Q: The target is a putative auto-transporter adhesin head GIN domain-containing protein from the Erythrobacter/Porphyrobacter group.

Target sequence: MTSVLVHRIPMFGSLAVSACALSACEGGNMQINGQEGVPLSQLEMTGAVPSEVVLASGDTVIVSDGTTFSVKVEGTDTDSLRFVRDGAVIGVTRVDGWEGEPNATVRITMPPPREVVIAGSGTIRAQSLAPTADVSIGGAGTVEFGRVAAEKLGINIGGSGTVRGAGTARQLEVLIGGTGDVAMPGLKAESAEVSIGGNGDVEFASDGTVEANIGGAGDVKVSGSAKCTVNSFGSGTLTCSPAAALPAPAAAAAPAVPVAPARTAQ

Starting minibinder: MVRIEVELPDGVKVEIDDDGNVEIKTPDGEEIKMRARNIKAKEGDIVEKFIIEFYHDNRKHFVVIEVDENGNYKVYYASSPRRR

Computed backbone of the complex, before any changes:
């Protein structure tokens, strides 16, 4: 076991040849969570199915609902794609040193993910998400998801990402540390908390409660009849206004106008 | 051995060692140990990223650290909600 690749390292020039071949044939080692990526032909698709998707390149990943796990690729330069399977994670990246255009599409079939992560500039399109799910962008990428029915949905943007989606969420939490765009006019939240440290724009619907904390110049637009509270420390705004097929309506829903019925409770 | 050390605006310190282990030290003296989501992949000048999500006092903290070819790094951070 201590194998002996070692066993006869000293035995001979054949080992030197192996070292030369190693250094001559490899691109760099791309890693997700310390695991090196493998070409598609070496990706194990059997066993436990993943629940987390990580994209570390500029390519496109399309996630479709299924009970099994499979991966197909199309587009250009697909031989330079690398895949990581580590526990519940399926990761997609490129071989180190690759300088082509990221025009591959990776089609993944799996159960609705609990976590979708972009660490690059690429795009993930998910058919749906798990009832408790997080969407995280640590770069400049885009996540789109189809109609969801979430108990908890977290959206985290640490760069200049874009998120689009629709459906319902009992609890919505949006965190933006950079310059993000969260465009979900078709997503209805019962309870929402939005925190923007930089310059982000957030749009969604609510008839329940919304709290926004805005440090920079971000704008939060909420359609519906939600009770809205804002703490703004810059030029950012929270606009909450009735949804009637819903243009971008007025500051008239400003927090200073508690609903008249509440006042008539004289 | 600590490789990266970042102090966030609210006084939380994030330390990452050579093995990708993360230690988070809060101003109130708590320590949180975890592993970052670590991506070694080149895109432009960026060669490595750490994506870190943790909870302290029922607040979520989200940190992204980008490392360039020269070993310099840039930090993006958000937490919810801030104490006013």
């Amino acid at each position: 076991m201590t194998s002996v690749l070692v066993h006869r390292i000293p035995m001979f020039g054949s080992l030197a040849v192996s070292a030369c071949a190693l250094s001559a044939c490899e691109g760099g080692n791309m890693q997700i969570n310390g695991q090196e990526g493998v070409p598609l032909s070496q990706l194990e698709m059997t066993g436990a199915v993943p629940s987390e998707v990580v994209l570390a390149s500029g390519d496109t990943v399309i996630v479709s609902d299924g009970t099994t796990f499979s991966v197909k690729v199309e587009g250009t330069d697909t031989d330079s794609l690398r895949f990581v399977r580590d526990g519940a994670v399926i990761g997609v990246t490129r071989v180190d040193g690759w300088e082509g255009e990221p025009n591959a599409t990776v089609r993944i079939t799996m159960p609705p993910p609990r976590e979708v992560v972009i660490a690059g500039s690429g795009t993930i399109r998910a058919q749906s998400l798990a009832p408790t799910a997080d969407v995280s962008i640590g770069g400049a990428g885009t996540v789109e998801f189809g109609r969801v029915a979430a108990e908890k949905l977290g959206i985290n943007i640490g760069g200049s990402g874009t998120v689009r989606g629709a459906g319902t969420a009992r609890q919505l939490e949006v965190l933006i540390g950079g310059t993000g765009d969260v465009a979900m006019p078709g997503l209805k939240a019962e309870s929402a908390e939005v925190s923007i440290g930089g310059n982000g724009d957030v749009e969604f619907a609510s008839d329940g409660t919304v709290e926004a904390n805005i440090g920079g110049a971000g704008d939060v637009k909420v359609s519906g009849s939600a009770k809205c509270t804002v703490n703004s420390f810059g030029s950012g705004t929270l606009t909450c206004s009735p949804a009637a097929a819903l243009p971008a309506p007025a500051a008239a829903a400003a927090p200073a106008v508690p609903v008249a019925p509440a006042r008539t409770a004289q | 051995m600590v490789r990266i050390e970042v102090e966030l605006p609210d006084g939380v310190k994030v330390e990452i060692d050579d093995d990708g282990n993360v230690e988070i030290k809060t101003p109130d003296g708590e320590e949180i140990k975890m592993r970052a989501r670590n991506i070694k992949a080149k895109e432009g000048d960026i060669v490595e990223k750490f994506i870190i999500e943790f909870y302290h006092d029922n607040r979520k903290h989200f940190v992204v650290i980008e490392v360039d070819e020269n070993g310099n790094y840039k930090v993006y951070y958000a937490s919810s909600p801030r104490r006013r």

A: Every structure and binding outcome here is computed rather than measured.

Q: The first step makes R37N and A41S in the binder. Strand residue R37 forms salt bridges with target E52 and E115 and rests on V54 and V117; loop residue A41 touches target M30. What happens to binding?

A: It likely drops sharply. The binder shifts, and S41 still meets M30, but N37 only grazes the target. Asparagine may be too short and polar to cover the valines.

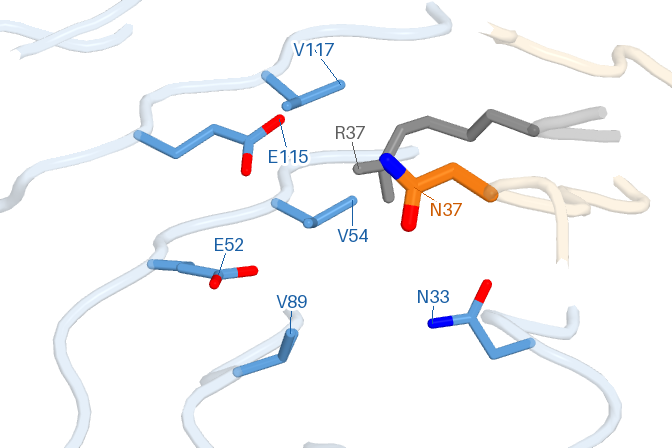
R37N near target E52, V54, E115 and V117, with the old side chain gray, the new one orange and target residues blue. In every panel, a dashed line is a polar contact in that particular model; the text counts only contacts that most of the models share.

Q: Binder strand residue K40 pairs backbones with target Q31, while I51, on the next strand, brushes V117, A119 and G138. With K40H and I51S, does the binder hold on as well as before?

A: No, it is predicted to hold far less well. No reliable bound arrangement emerges, so contacts cannot show which replacement matters.

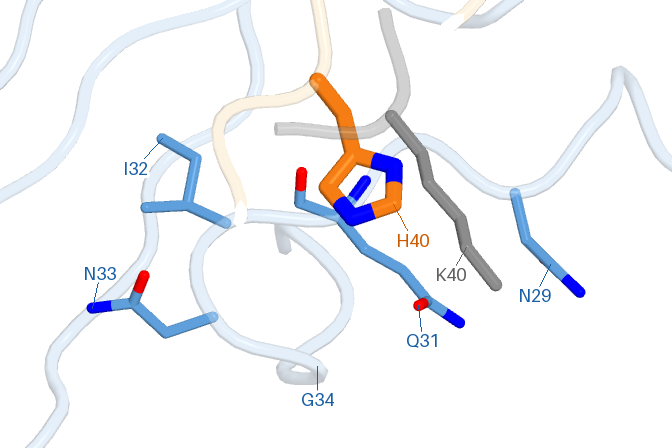
K40H overlaid on the earlier pose, beside target Q31 and N33.

Q: Binder strand residue E53 sits near acidic target E115 and D134, and loop residue P81 rests against E193 and N213. Do E53K and P81S damage the interface?

A: No, they likely benefit binding, and this becomes the best design so far. K53 turns repulsion into salt bridges with E115 and D134, while S81 hydrogen-bonds to E193 through backbone and side chain. Either could contribute.

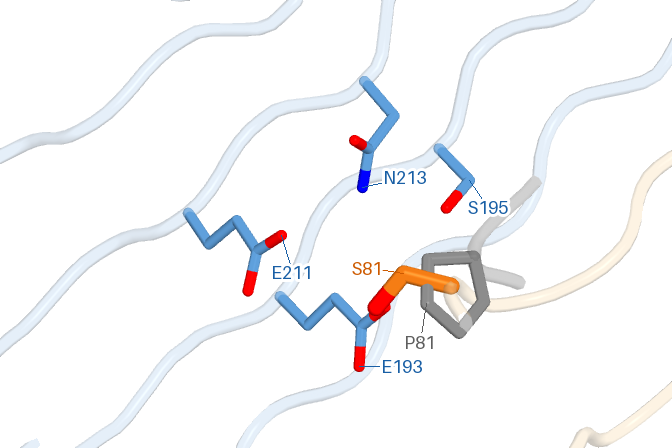
P81S beside target E193, E211 and N213.

Q: Binder loop residue E43 lies against target G120 and hydrogen-bonds to S121; strand residue A78 nestles against L175 and I176. What do E43R and A78Y do to binding?

A: Decline, and the predicted decline is large. The model cannot place the binder with confidence. Tyrosine may crowd alanine's small space, or arginine may disrupt the S121 contact.

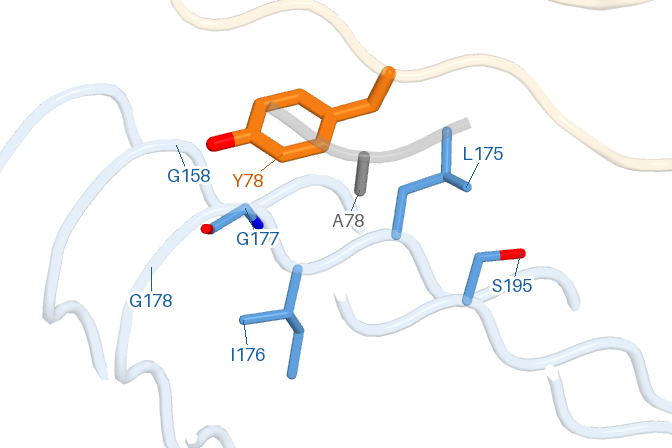
A78Y near target L175, I176 and G177.

Q: E43I replaces that same glutamate, alongside S79D at a binder strand position whose backbone hydrogen-bonds to target S195. Does this variant gain or lose affinity?

A: It loses much of its predicted affinity. The binder moves, I43 touches G120 without bonding to S121, and D79 only skims L175 and S195. The lost hydrogen bonds may explain it.

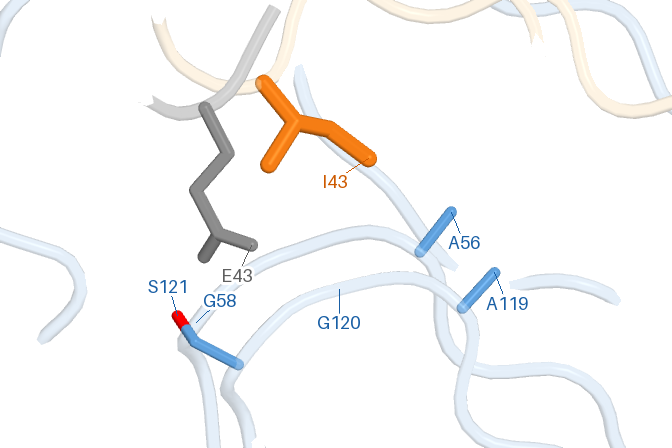
E43I beside target G120 and S121.

Q: Binder loop residue K42 just reaches target M30, and strand residue V64 covers G138 and G158. Do K42E and V64A compromise binding?

A: Yes, severely, in the prediction. In a shifted pose, E42 approaches the like-charged target E26, and A64 leaves G138 uncovered. Repulsion and lost packing are both plausible causes.

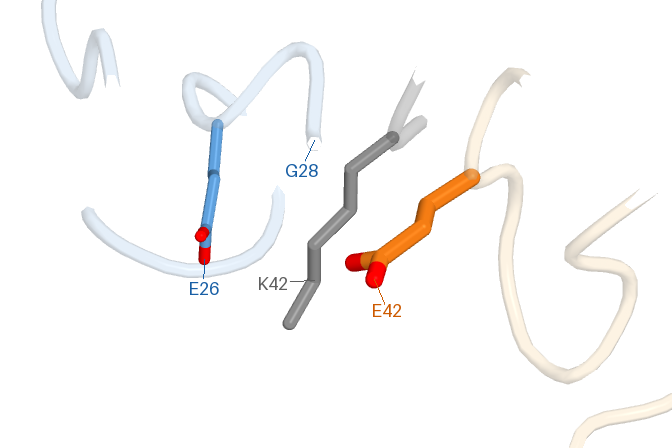
K42E near target E26 and G28.

Q: In the binder's loops, A41 contacts target M30 and S81 hydrogen-bonds to E193. What happens to binding with A41E and S81D?

A: It likely goes down. The pose moves and E41 makes only glancing contacts. D81 keeps the backbone bond and bonds to target N213, but brings negative charge near E193 and E211, which probably costs something.

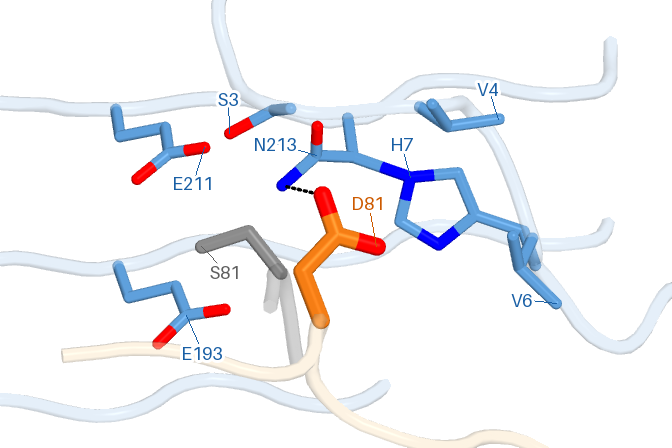
S81D near target E193, E211 and N213.

Q: Binder R37 pairs with target E52 and E115 and covers V54 and V117, while K42 brushes M30. With R37L and K42R, does the binder hold on as well?

A: Yes, and even better by prediction, making this the best design so far. L37 gives up the salt bridges but still covers both valines; R42 lightly touches target E26 and M30. Nonpolar packing at binder position 37 seems more valuable than charge, though R42 may contribute.

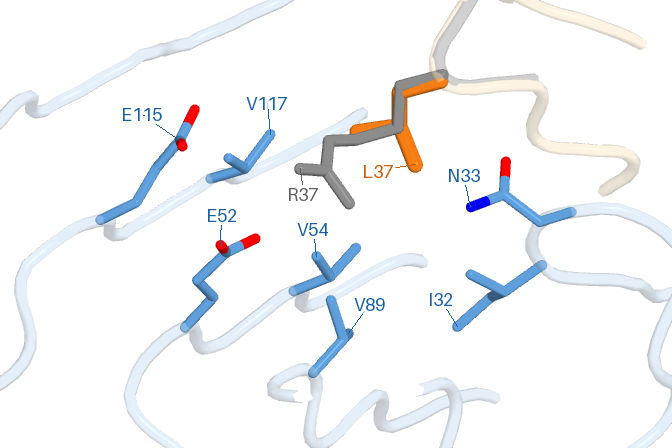
R37L beside target E52, V54, E115 and V117.

Q: On the binder's strands, I39 rests against target I32, A56 and A119, and F62 against S136, N156 and I157. Do I39Q and F62H damage the interface?

A: Yes, binding likely suffers badly, and no dependable pose is found. Both replacements make packing side chains more polar, but their effects cannot be separated.

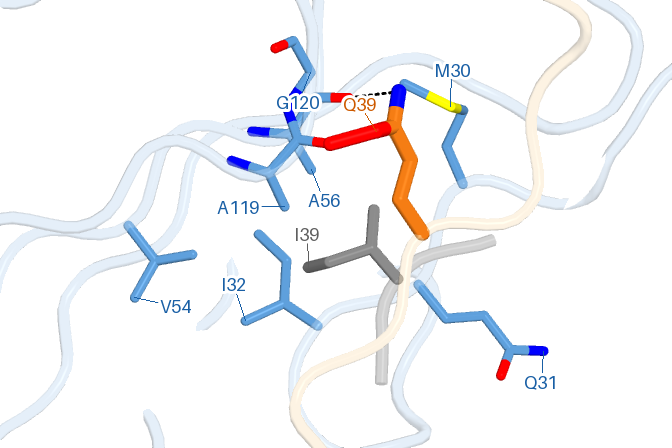
I39Q near target I32, A56 and A119.

Q: I39N replaces that same isoleucine, together with I51L at a binder position now touching target A119. What is the binding consequence?

A: None, or nearly none, is predicted, and neither replacement is kept. N39 hydrogen-bonds to the backbones of target A56 and A119, and L51 reaches A119 and G138. The binder shifts and loses its backbone pairing with target Q31 and N33, so gains may offset losses.

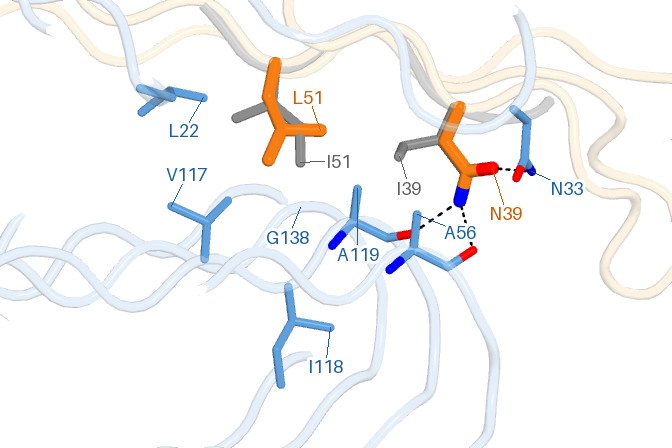
I39N and I51L near target A56, A119 and G138, with the old binder overlaid on the new pose.

Q: Binder L37 covers target V54 and V117, and S79 bonds through its backbone to S195. Do L37A and S79D gain or lose affinity?

A: Predicted affinity falls steeply. D79 keeps its bond, but A37 leaves the valines, and the displaced binder loses its pairing with target Q31 and N33. Alanine is probably too small, although S79D also appeared in an earlier large decline.

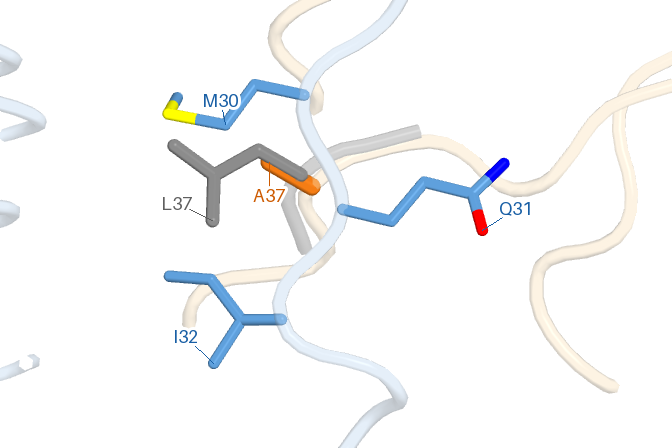
L37A near target M30, Q31 and I32, with the old binder overlaid on the new pose.

Q: Binder K53 forms salt bridges with target E115 and D134, while loop residue E69 has no consistent target contact. Do K53L and E69R compromise binding?

A: No, predicted binding is about the same, and the best design so far stands. L53 leans on D134 without salt bridges, and R69 has no steady contact either. Avoiding a negative charge at binder position 53 may matter more than supplying a positive one.

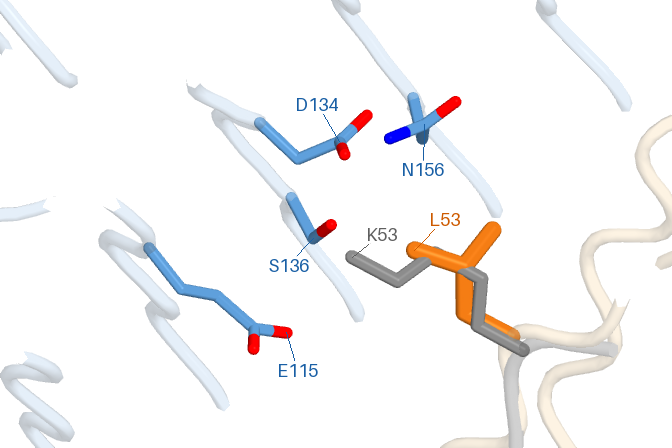
K53L beside target E115 and D134.

Q: Binder R42 skims target E26 and M30, and F62 lies across S136, N156 and I157. What happens to binding with R42L and F62I?

A: It likely goes down a long way. The binder shifts, L42 only grazes M30, and I62 meets N156 and L175 but loses S136 and I157. A branched side chain may cover this surface less well than a flat ring.

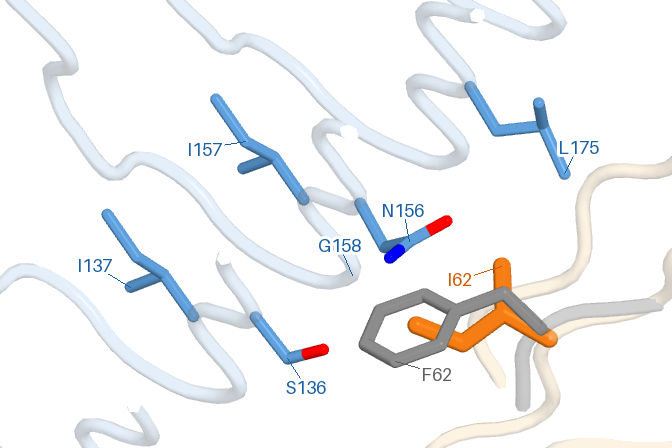
F62I near target S136, N156, I157 and L175.

Q: Binder strand residue N38 pairs backbones with target N33, and I51 touches A119. With N38R and I51V, does the binder hold on as well?

A: No, it is expected to hold less well. R38 preserves the pairing, but V51 has no steady contact, and binder I39 loses target I32. Reduced packing is a plausible cause.

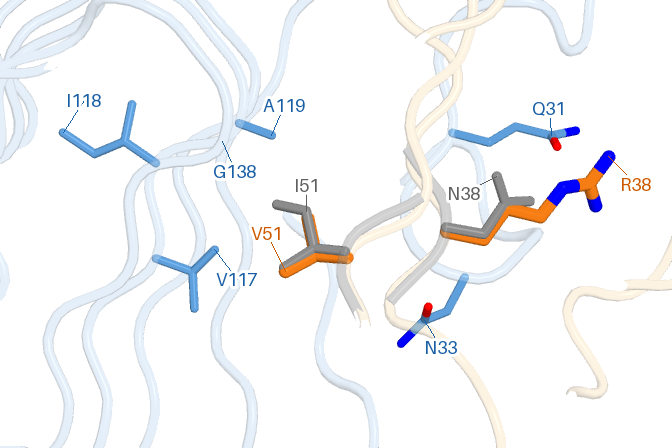
N38R and I51V near target N33, V117 and A119.

Q: Binder N38 pairs with target N33, and A41 now brushes N29, M30 and A56. Do N38H and A41L damage the interface?

A: No, they likely benefit binding, and both are kept. H38 retains the pairing, and L41 adds a backbone hydrogen bond to target N29, although binder E43 loses a bond to S121. The longer backbone pairing may explain the gain, but neither replacement is tested alone.

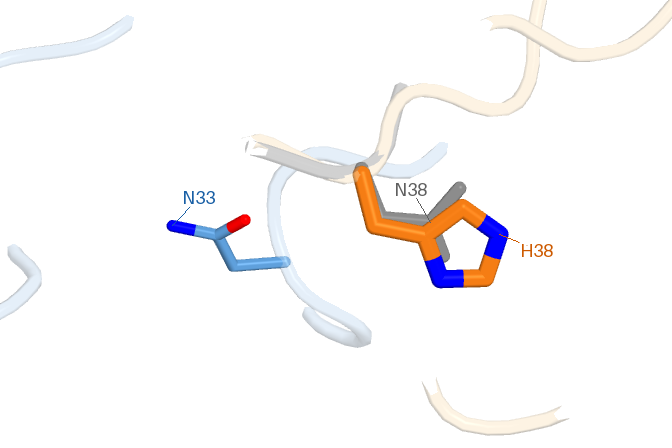
N38H beside target N33.

Q: Which design is best overall?

A: That one, carrying R37L, N38H, A41L, K42R, E53K and P81S. It is predicted to bind far better than the start, with a confidently modelled interface.

Final sequence: MVRIEVELPDGVKVEIDDDGNVEIKTPDGEEIKMRALHIKLREGDIVEKFIIKFYHDNRKHFVVIEVDENGNYKVYYASSSRRR

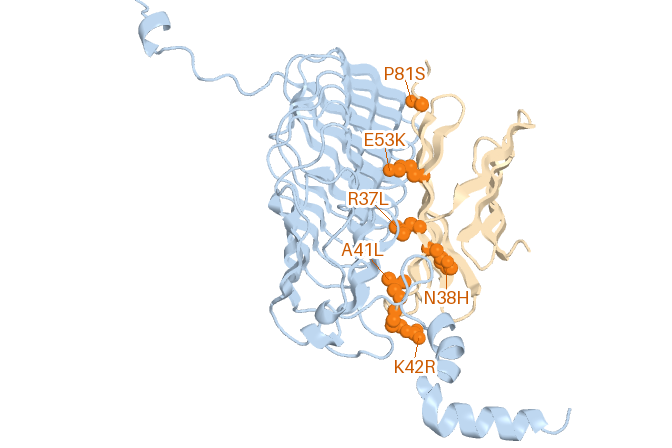
The final complex, with the target pale blue, the binder pale orange and side chains differing from the start as orange spheres.

Q: What does this target want from a binder?

A: The predictions favor backbone pairing from binder H38, K40 and L41 to target N33, Q31 and N29, beside a sizeable nonpolar residue at position 37 covering target V54 and V117.

They also favor close packing across the target's strands. Binder I39 and I51 meet target A119, where K49 bonds to the backbone. Binder F62 lays its ring over target S136, N156 and I157, V64 and Y76 cover a glycine-rich patch, and small A78 fits against L175 and I176.

Near the target's acids, binder K60 pairs with D134 and E173, position 53 accepts lysine or leucine, and S81 offers uncharged hydrogen bonds to E193.

The predictions argue against acidic residues at binder positions 42, 53, 79 and 81, shorter side chains at 37, 51 and 64, and replacing E43 or F62. Because replacements come in pairs, each preference remains an inference.